The target is a DUF218 domain-containing protein from Ralstonia, or possibly one domain of it: MAVVVGGALVCGAKAWLREEPRLAQADVIVVLGGESGQRVIGAAELYHAGVAPRVFVSGQGDCLLIERRLVMAGVPAERIGHECVSGSTMENARMTRGTLAGQQVQSAILVTSWYHTGRALAVFRKVWPEVTWGAQGVFPGDTLAKSVPIYEAGSILAEYVKRAWYAVRYRA

The starting design is a helical minibinder of 83 residues: FKHYSRKEILEKLENLYDKSMAHYEENGVVFNEDLLDDFYDIMLSMTNGDEEFVNDMVDDLREEPFTLSEFKAFMGALIGAVA

Co-folded model of the target and the binder:
């Protein structure tokens, strides 16, 4: 019974938090800062698969570390842009648009943690609606079931609480 | 802040819900200060210690208290997710 309840929380979070529209091709991969291991791996895989010719890193704190790790993963430095000042998802979207506008971006893929993909898409679509947005969620393990270890459970629950709060207070 | 287990979070959410419903029946408002303090504590644990977010939640509730329908919807969503 405890295992089934844990599975229901993960399944409910997957259904509510996760949104990953697939794009076969995009003009840029946008990596959101805050986690510099799995997001780098995800972005590098998309780049090497030929999905997009450029990578853009957005967010304060670890943006330069993410860029360095992308280079170590084989993404040429000249293909990587960044902005390192954003401290929120809204600022990520505004700064990304401000930096990349005029560079003929028509489609883009967000790379972020799987539980954040829904909120990140909503914000980026609102701020920069002219771009066709996809998203790829990353996991600490290989699958969603492996992505609810102790070190990730707090972040998943926190995102759920915040989504529920905004849904109730600003849609009621 | 305290890291409550899933079971502890559920028990605290259900207790807060029941006490707040009883308080609402008698007083026409969802929270008194003690219930708001309990809410803060639970939210801090559930948001993994995000004091800035939880302070904003409580500040918002002090200016515009929960309606009964908002409270039921929010608490129901959280209890459902944790149960």

Every structure and outcome here comes from a prediction model, so effects on binding are informed guesses and not measurements.

Substitutions are always in the binder. Residues numbered above 83 belong to the target, and lower-numbered target residues are marked as such. The binder's second, third and fourth helices meet a target helix bearing Val161, Trp165 and Val168. Phe53, Met57, Leu61, Phe66 and Phe74 gather around Trp165. Asp50 forms a salt bridge with Lys162, as Asp60 and Glu70 do with Arg169.

## Design 1

What follows from Asp60 to Glu, Glu64 to Ile and Ala77 to Lys? Asp60 touches Trp165 and pairs with Arg169, while the backbones of Glu64 and Ala77 hydrogen-bond to Arg169 and Tyr160, respectively.

The design ranks about the same and is set aside. Glu60 keeps the salt bridge, and the backbone bonds survive, probably because they depend little on the side chain. Lys77 reaches Ala164 and Val168 without net benefit.

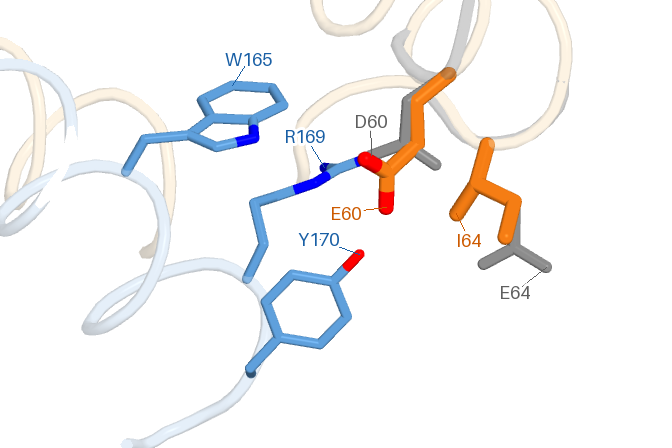
Asp60 to Glu and Glu64 to Ile near Trp165, Arg169 and Tyr170, with old side chains gray, new ones orange and target residues blue. Only one of the repeated predictions is pictured each time, with dashes for its possible hydrogen bonds; the text counts only contacts that most of the models share.

## Design 2

How do Met57 to Gly, Pro65 to Asp and Glu70 to Phe fare? Met57 lies against Trp165, Pro65 grazes Arg169, and Glu70 touches Val168 and pairs with Arg169.

This ranks worse than the start, and the model cannot place the binder reliably. Glycine removes a nonpolar side chain and can loosen a helix, while phenylalanine cannot form a salt bridge. Either could contribute.

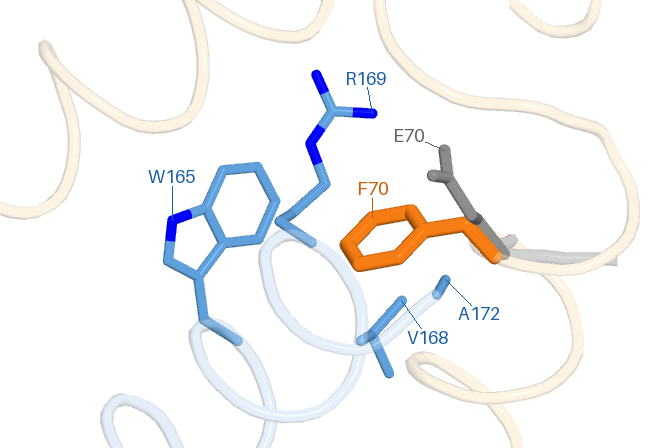
Glu70 to Phe, laid onto the earlier pose beside Trp165, Val168, Arg169 and Ala172.

## Design 3

What about Met46 to Arg, Met57 to Gln and Leu61 to Ala? Met46 rests on Leu157 and Val161, and the other two on Trp165.

Again the design ranks worse, with no dependable pose. Making these side chains charged, polar or small plausibly leaves the nonpolar target surface poorly covered.

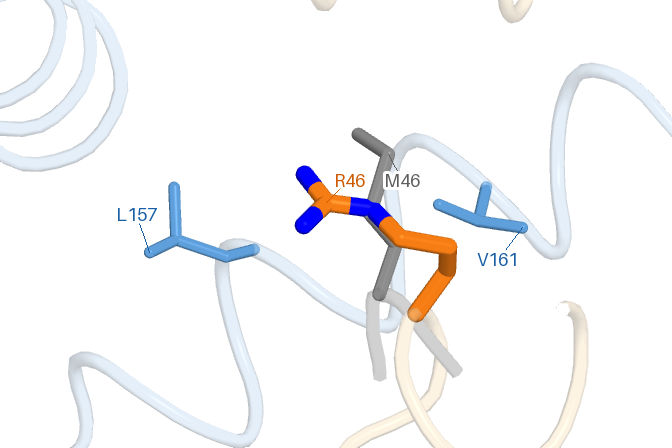
Met46 to Arg beside Leu157 and Val161.

## Design 4

Do Leu10 to Gly, Val30 to Pro and Asn48 to Asp matter? Only Asn48 has a steady contact, with Gly154.

Together they leave the ranking about level and are not kept. Asp48 loses that contact, and the other two remain off the interface.

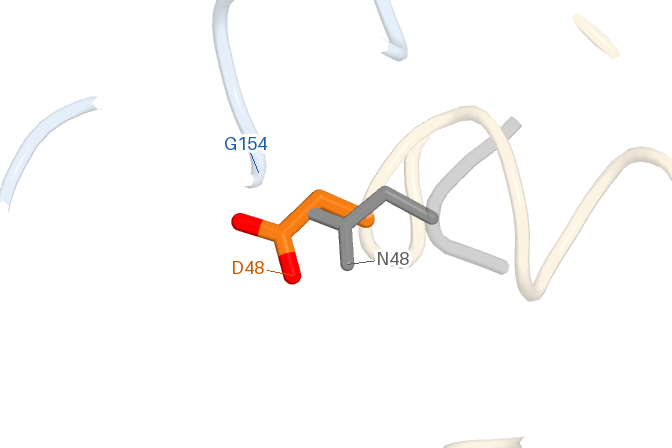
Asn48 to Asp near Gly154.

## Design 5

What does Ile9 to Ser do alone? Ile9 just brushes Leu157.

The ranking is essentially unchanged, so the start remains the best design so far. Ser9 makes no lasting contact, suggesting that the original touch contributes little.

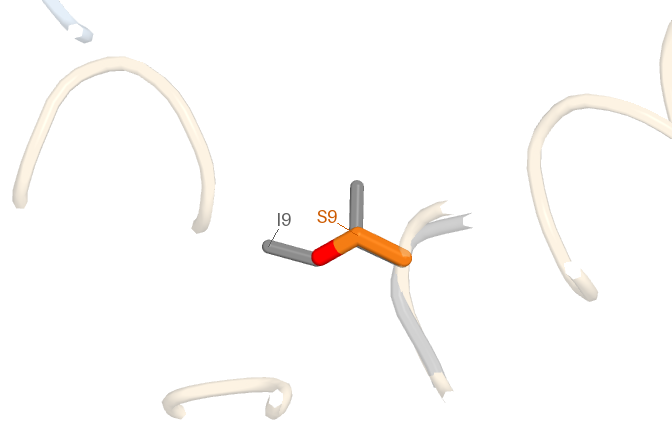
Ile9 to Ser, with no target residue close enough to draw.

## Design 6

Where do His23 to Asn, Asp59 to Lys and Phe66 to Leu lead? Phe66 sits against Trp165, and the others have no regular target partner.

The design ranks far better and becomes the best design so far. Leu66 still meets Trp165, Lys59 grazes Glu91, and Asn23 stays clear. Binder Glu52 gains a hydrogen bond to target Gln60, although Asp56 nears the like-charged Glu91 and some contacts with Leu157, Tyr160 and Trp165 lapse. Lysine may suit the acidic neighborhood and leucine may fit more easily, but their effects cannot be separated.

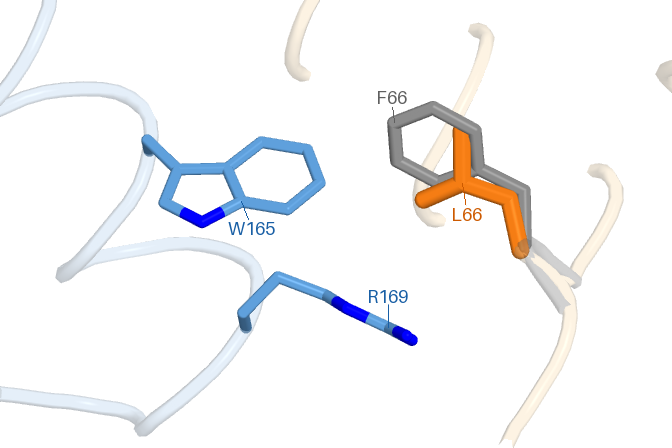
Phe66 to Leu beside Trp165 and Arg169.

## Design 7

On this new base, how do Asn48 to His, Asp60 to Lys and Phe74 to Ile fare? Asn48 touches Gly154, Asp60 pairs with Arg169, and Phe74 spans Ala164, Trp165 and Val168.

The result ranks far worse, and its placement is uncertain. Lysine would put a positive charge by Arg169, and isoleucine offers less surface than phenylalanine. His48 may also share the blame.

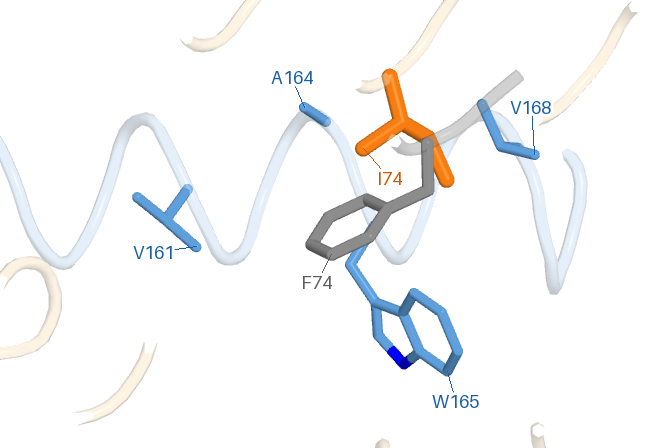
Phe74 to Ile among Val161, Ala164, Trp165 and Val168.

## Design 8

What comes of Met57 to Leu, Asp60 to Val and Leu61 to Trp? Met57 and Leu61 contact Trp165, and Asp60 engages Arg169 through both backbone and side chain.

This too ranks far worse, without a trustworthy pose. Valine cannot keep the salt bridge, and the reshaped side chains may crowd Trp165. Nonpolar character alone seems insufficient.

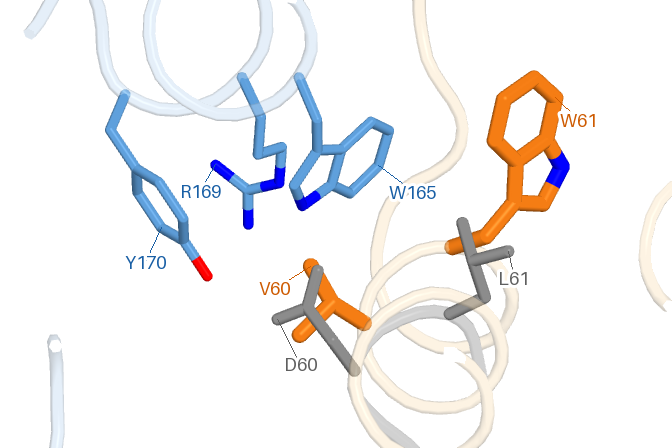
Asp60 to Val and Leu61 to Trp near Trp165, Arg169 and Tyr170.

## Design 9

What happens with Asn48 to Asp by itself? The asparagine lies against Gly154.

It ranks far worse than design 6. Asp48 only skims Gly154, binder Glu52 loses target Gln60, and Ala77 and Ala81 return to Tyr160. Since design 4 tolerates this substitution, the cost seems to depend on context, perhaps by disturbing the arrangement reached in design 6.

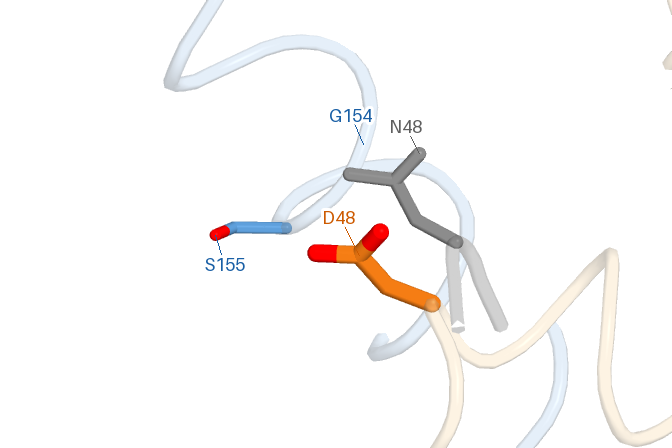
Asn48 to Asp beside Gly154 and Ser155.

## Design 10

How does Arg6 to Gly turn out? Arg6 leans on target Val5.

The design ranks better and is carried forward. Gly6 has no stable contact, but Phe39 now meets Trp165. Removing the long side chain may let the binder settle differently, though the contacts do not show how.

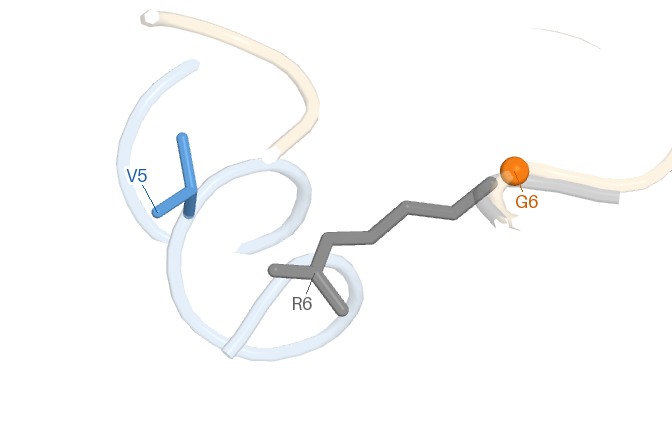
Arg6 to Gly near target Val5.

## Design 11

What of Ile9 to Ser, Glu14 to Leu and Glu64 to Arg? The first two now lie off the interface, while the Glu64 backbone bonds to Arg169.

Ranking better, this becomes the best design so far. Arg64 keeps that bond and adds one to the backbone of Arg169, which may outweigh the nearness of like charges. Ser9 and Leu14 have no steady contacts, so Arg64 is a plausible but unproven cause. In this design Lys59 also pairs with Glu91, Asp60 bonds to Tyr170, and Leu66 reaches Arg169.

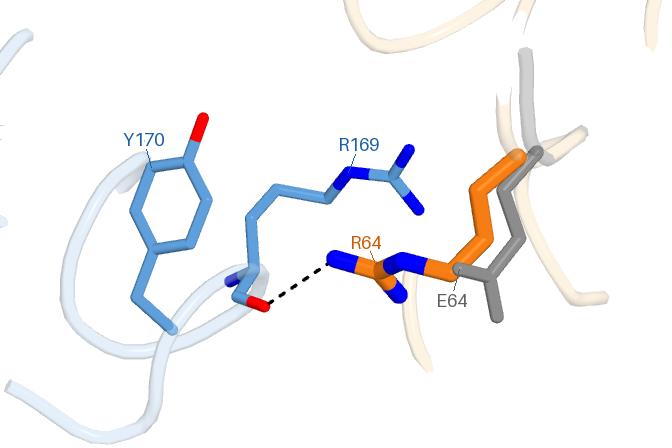
Glu64 to Arg beside Arg169 and Tyr170.

## Design 12

How do Asp60 to His, Arg64 to Phe and Leu66 to Gln compare? All three original residues contact Arg169, with Asp60 also bonding to Tyr170 and Leu66 touching Trp165.

The design ranks far worse, and the binder shifts. His60 hydrogen-bonds to Arg169 but forms no salt bridge, Phe64 disengages, and Gln66 only brushes Trp165 and Val168. Phe39 loses Trp165, and Thr47 and Asp50 no longer nestle against Lys162. The polar network around Arg169 probably helps hold the pose.

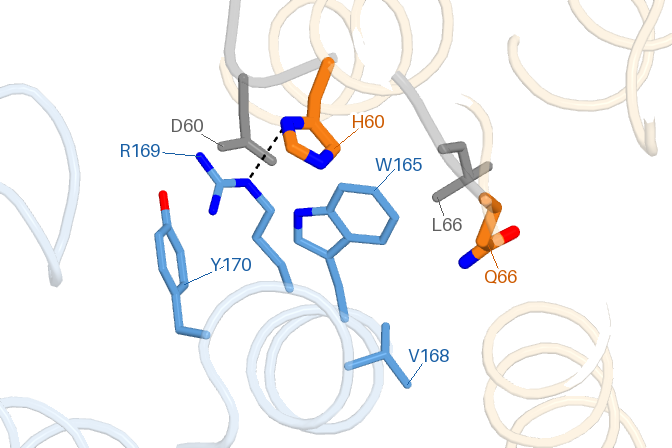
Asp60 to His and Leu66 to Gln near Trp165, Val168, Arg169 and Tyr170.

## Design 13

What results from Asp37 to Glu, Leu66 to Phe and Ala73 to Arg? Asp37 is off the interface, Leu66 meets Trp165 and Arg169, and Ala73 grazes Val168.

It ranks worse than design 11. Arg73 lies against Val168, and Phe66 keeps Trp165 but loses Arg169. Phe39 leaves Trp165, and the salt bridge between Lys59 and Glu91 disappears. The larger ring may unsettle its neighbors.

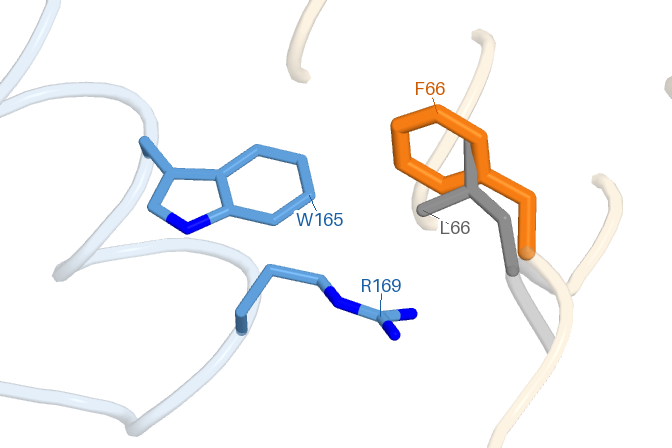
Leu66 to Phe beside Trp165 and Arg169.

## Design 14

Where do Arg64 to Gln, Glu70 to Ile and Ala83 to Leu leave things? Arg64 hydrogen-bonds to Arg169, Glu70 pairs with it and touches Val168, and Ala83 skims target Met1 and Ala2.

The combination ranks worse. Gln64 keeps the bond from its own backbone but not the one to the target's backbone. Ile70 retains Val168 without the salt bridge, and Leu83 hardly reaches target Met1. Fewer polar links to Arg169 are a likely explanation.

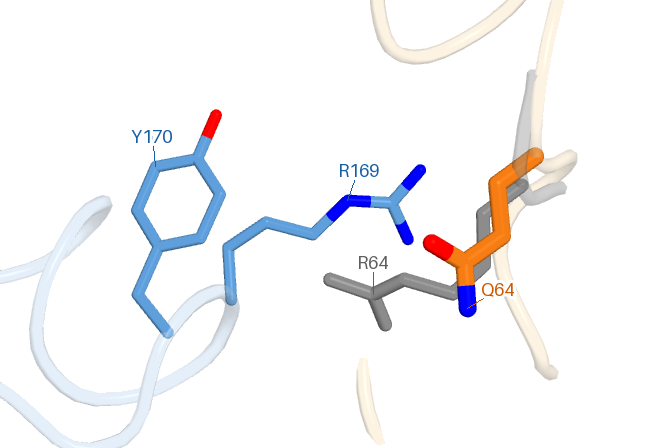
Arg64 to Gln near Arg169 and Tyr170.

## Design 15

What do Leu14 to Glu, Arg64 to Glu and Leu66 to Phe bring? Leu14 has no steady partner, Arg64 bonds to Arg169, and Leu66 touches Arg169 and Trp165.

This design ranks worse. Glu64 keeps only its own backbone bond and forms no salt bridge, despite its complementary charge. Phe66 again loses Arg169, Phe39 leaves Trp165, and Asp60 loses Tyr170. The pattern suggests that arginine and leucine suit this loop, without isolating either.

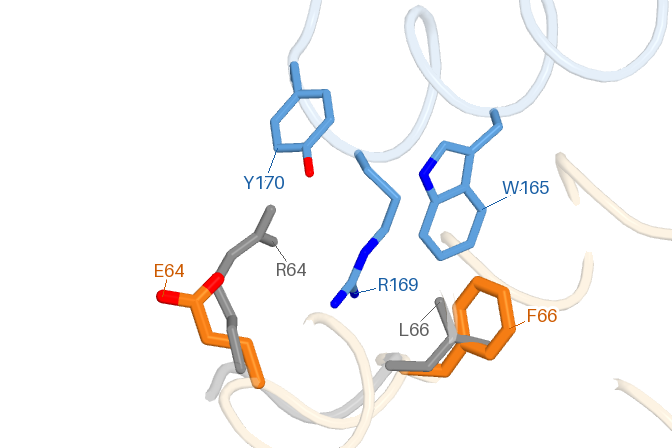
Arg64 to Glu and Leu66 to Phe near Trp165, Arg169 and Tyr170.

## What the target wants

Design 11 is the best overall, ranking far better than the start with a confidently predicted interface. It carries Arg6 to Gly, Ile9 to Ser, Glu14 to Leu, His23 to Asn, Asp59 to Lys, Glu64 to Arg and Phe66 to Leu.

Its sequence is: FKHYSGKESLEKLLNLYDKSMANYEENGVVFNEDLLDDFYDIMLSMTNGDEEFVNDMVKDLRERPLTLSEFKAFMGALIGAVA

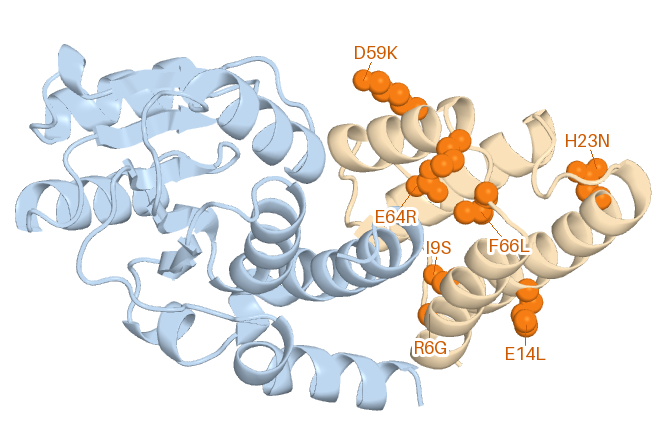
The final complex, with the target pale blue, the binder pale orange and side chains that differ from the start as orange spheres.

The predictions favor a fitted nonpolar surface around Trp165, made from Phe39, Phe53, Met57, Leu61, Leu66 and Phe74, with Met46, Thr47 and Leu78 covering Val161. Around Arg169, they favor acids at binder positions 60 and 70, and an arginine at 64 that reaches the target's backbone. At the edges, Asp50 pairs with Lys162, Lys59 pairs with Glu91, and binder Glu52 bonds to target Gln60. In this arrangement, they prefer asparagine to aspartate at 48 and glycine to arginine at 6.

They disfavor stripping the acids from around Arg169, shrinking the nonpolar side chains or making them polar, and adding bulk at 61 or 66. Most of these preferences come from grouped substitutions, so they are firmer for each patch than for any single residue.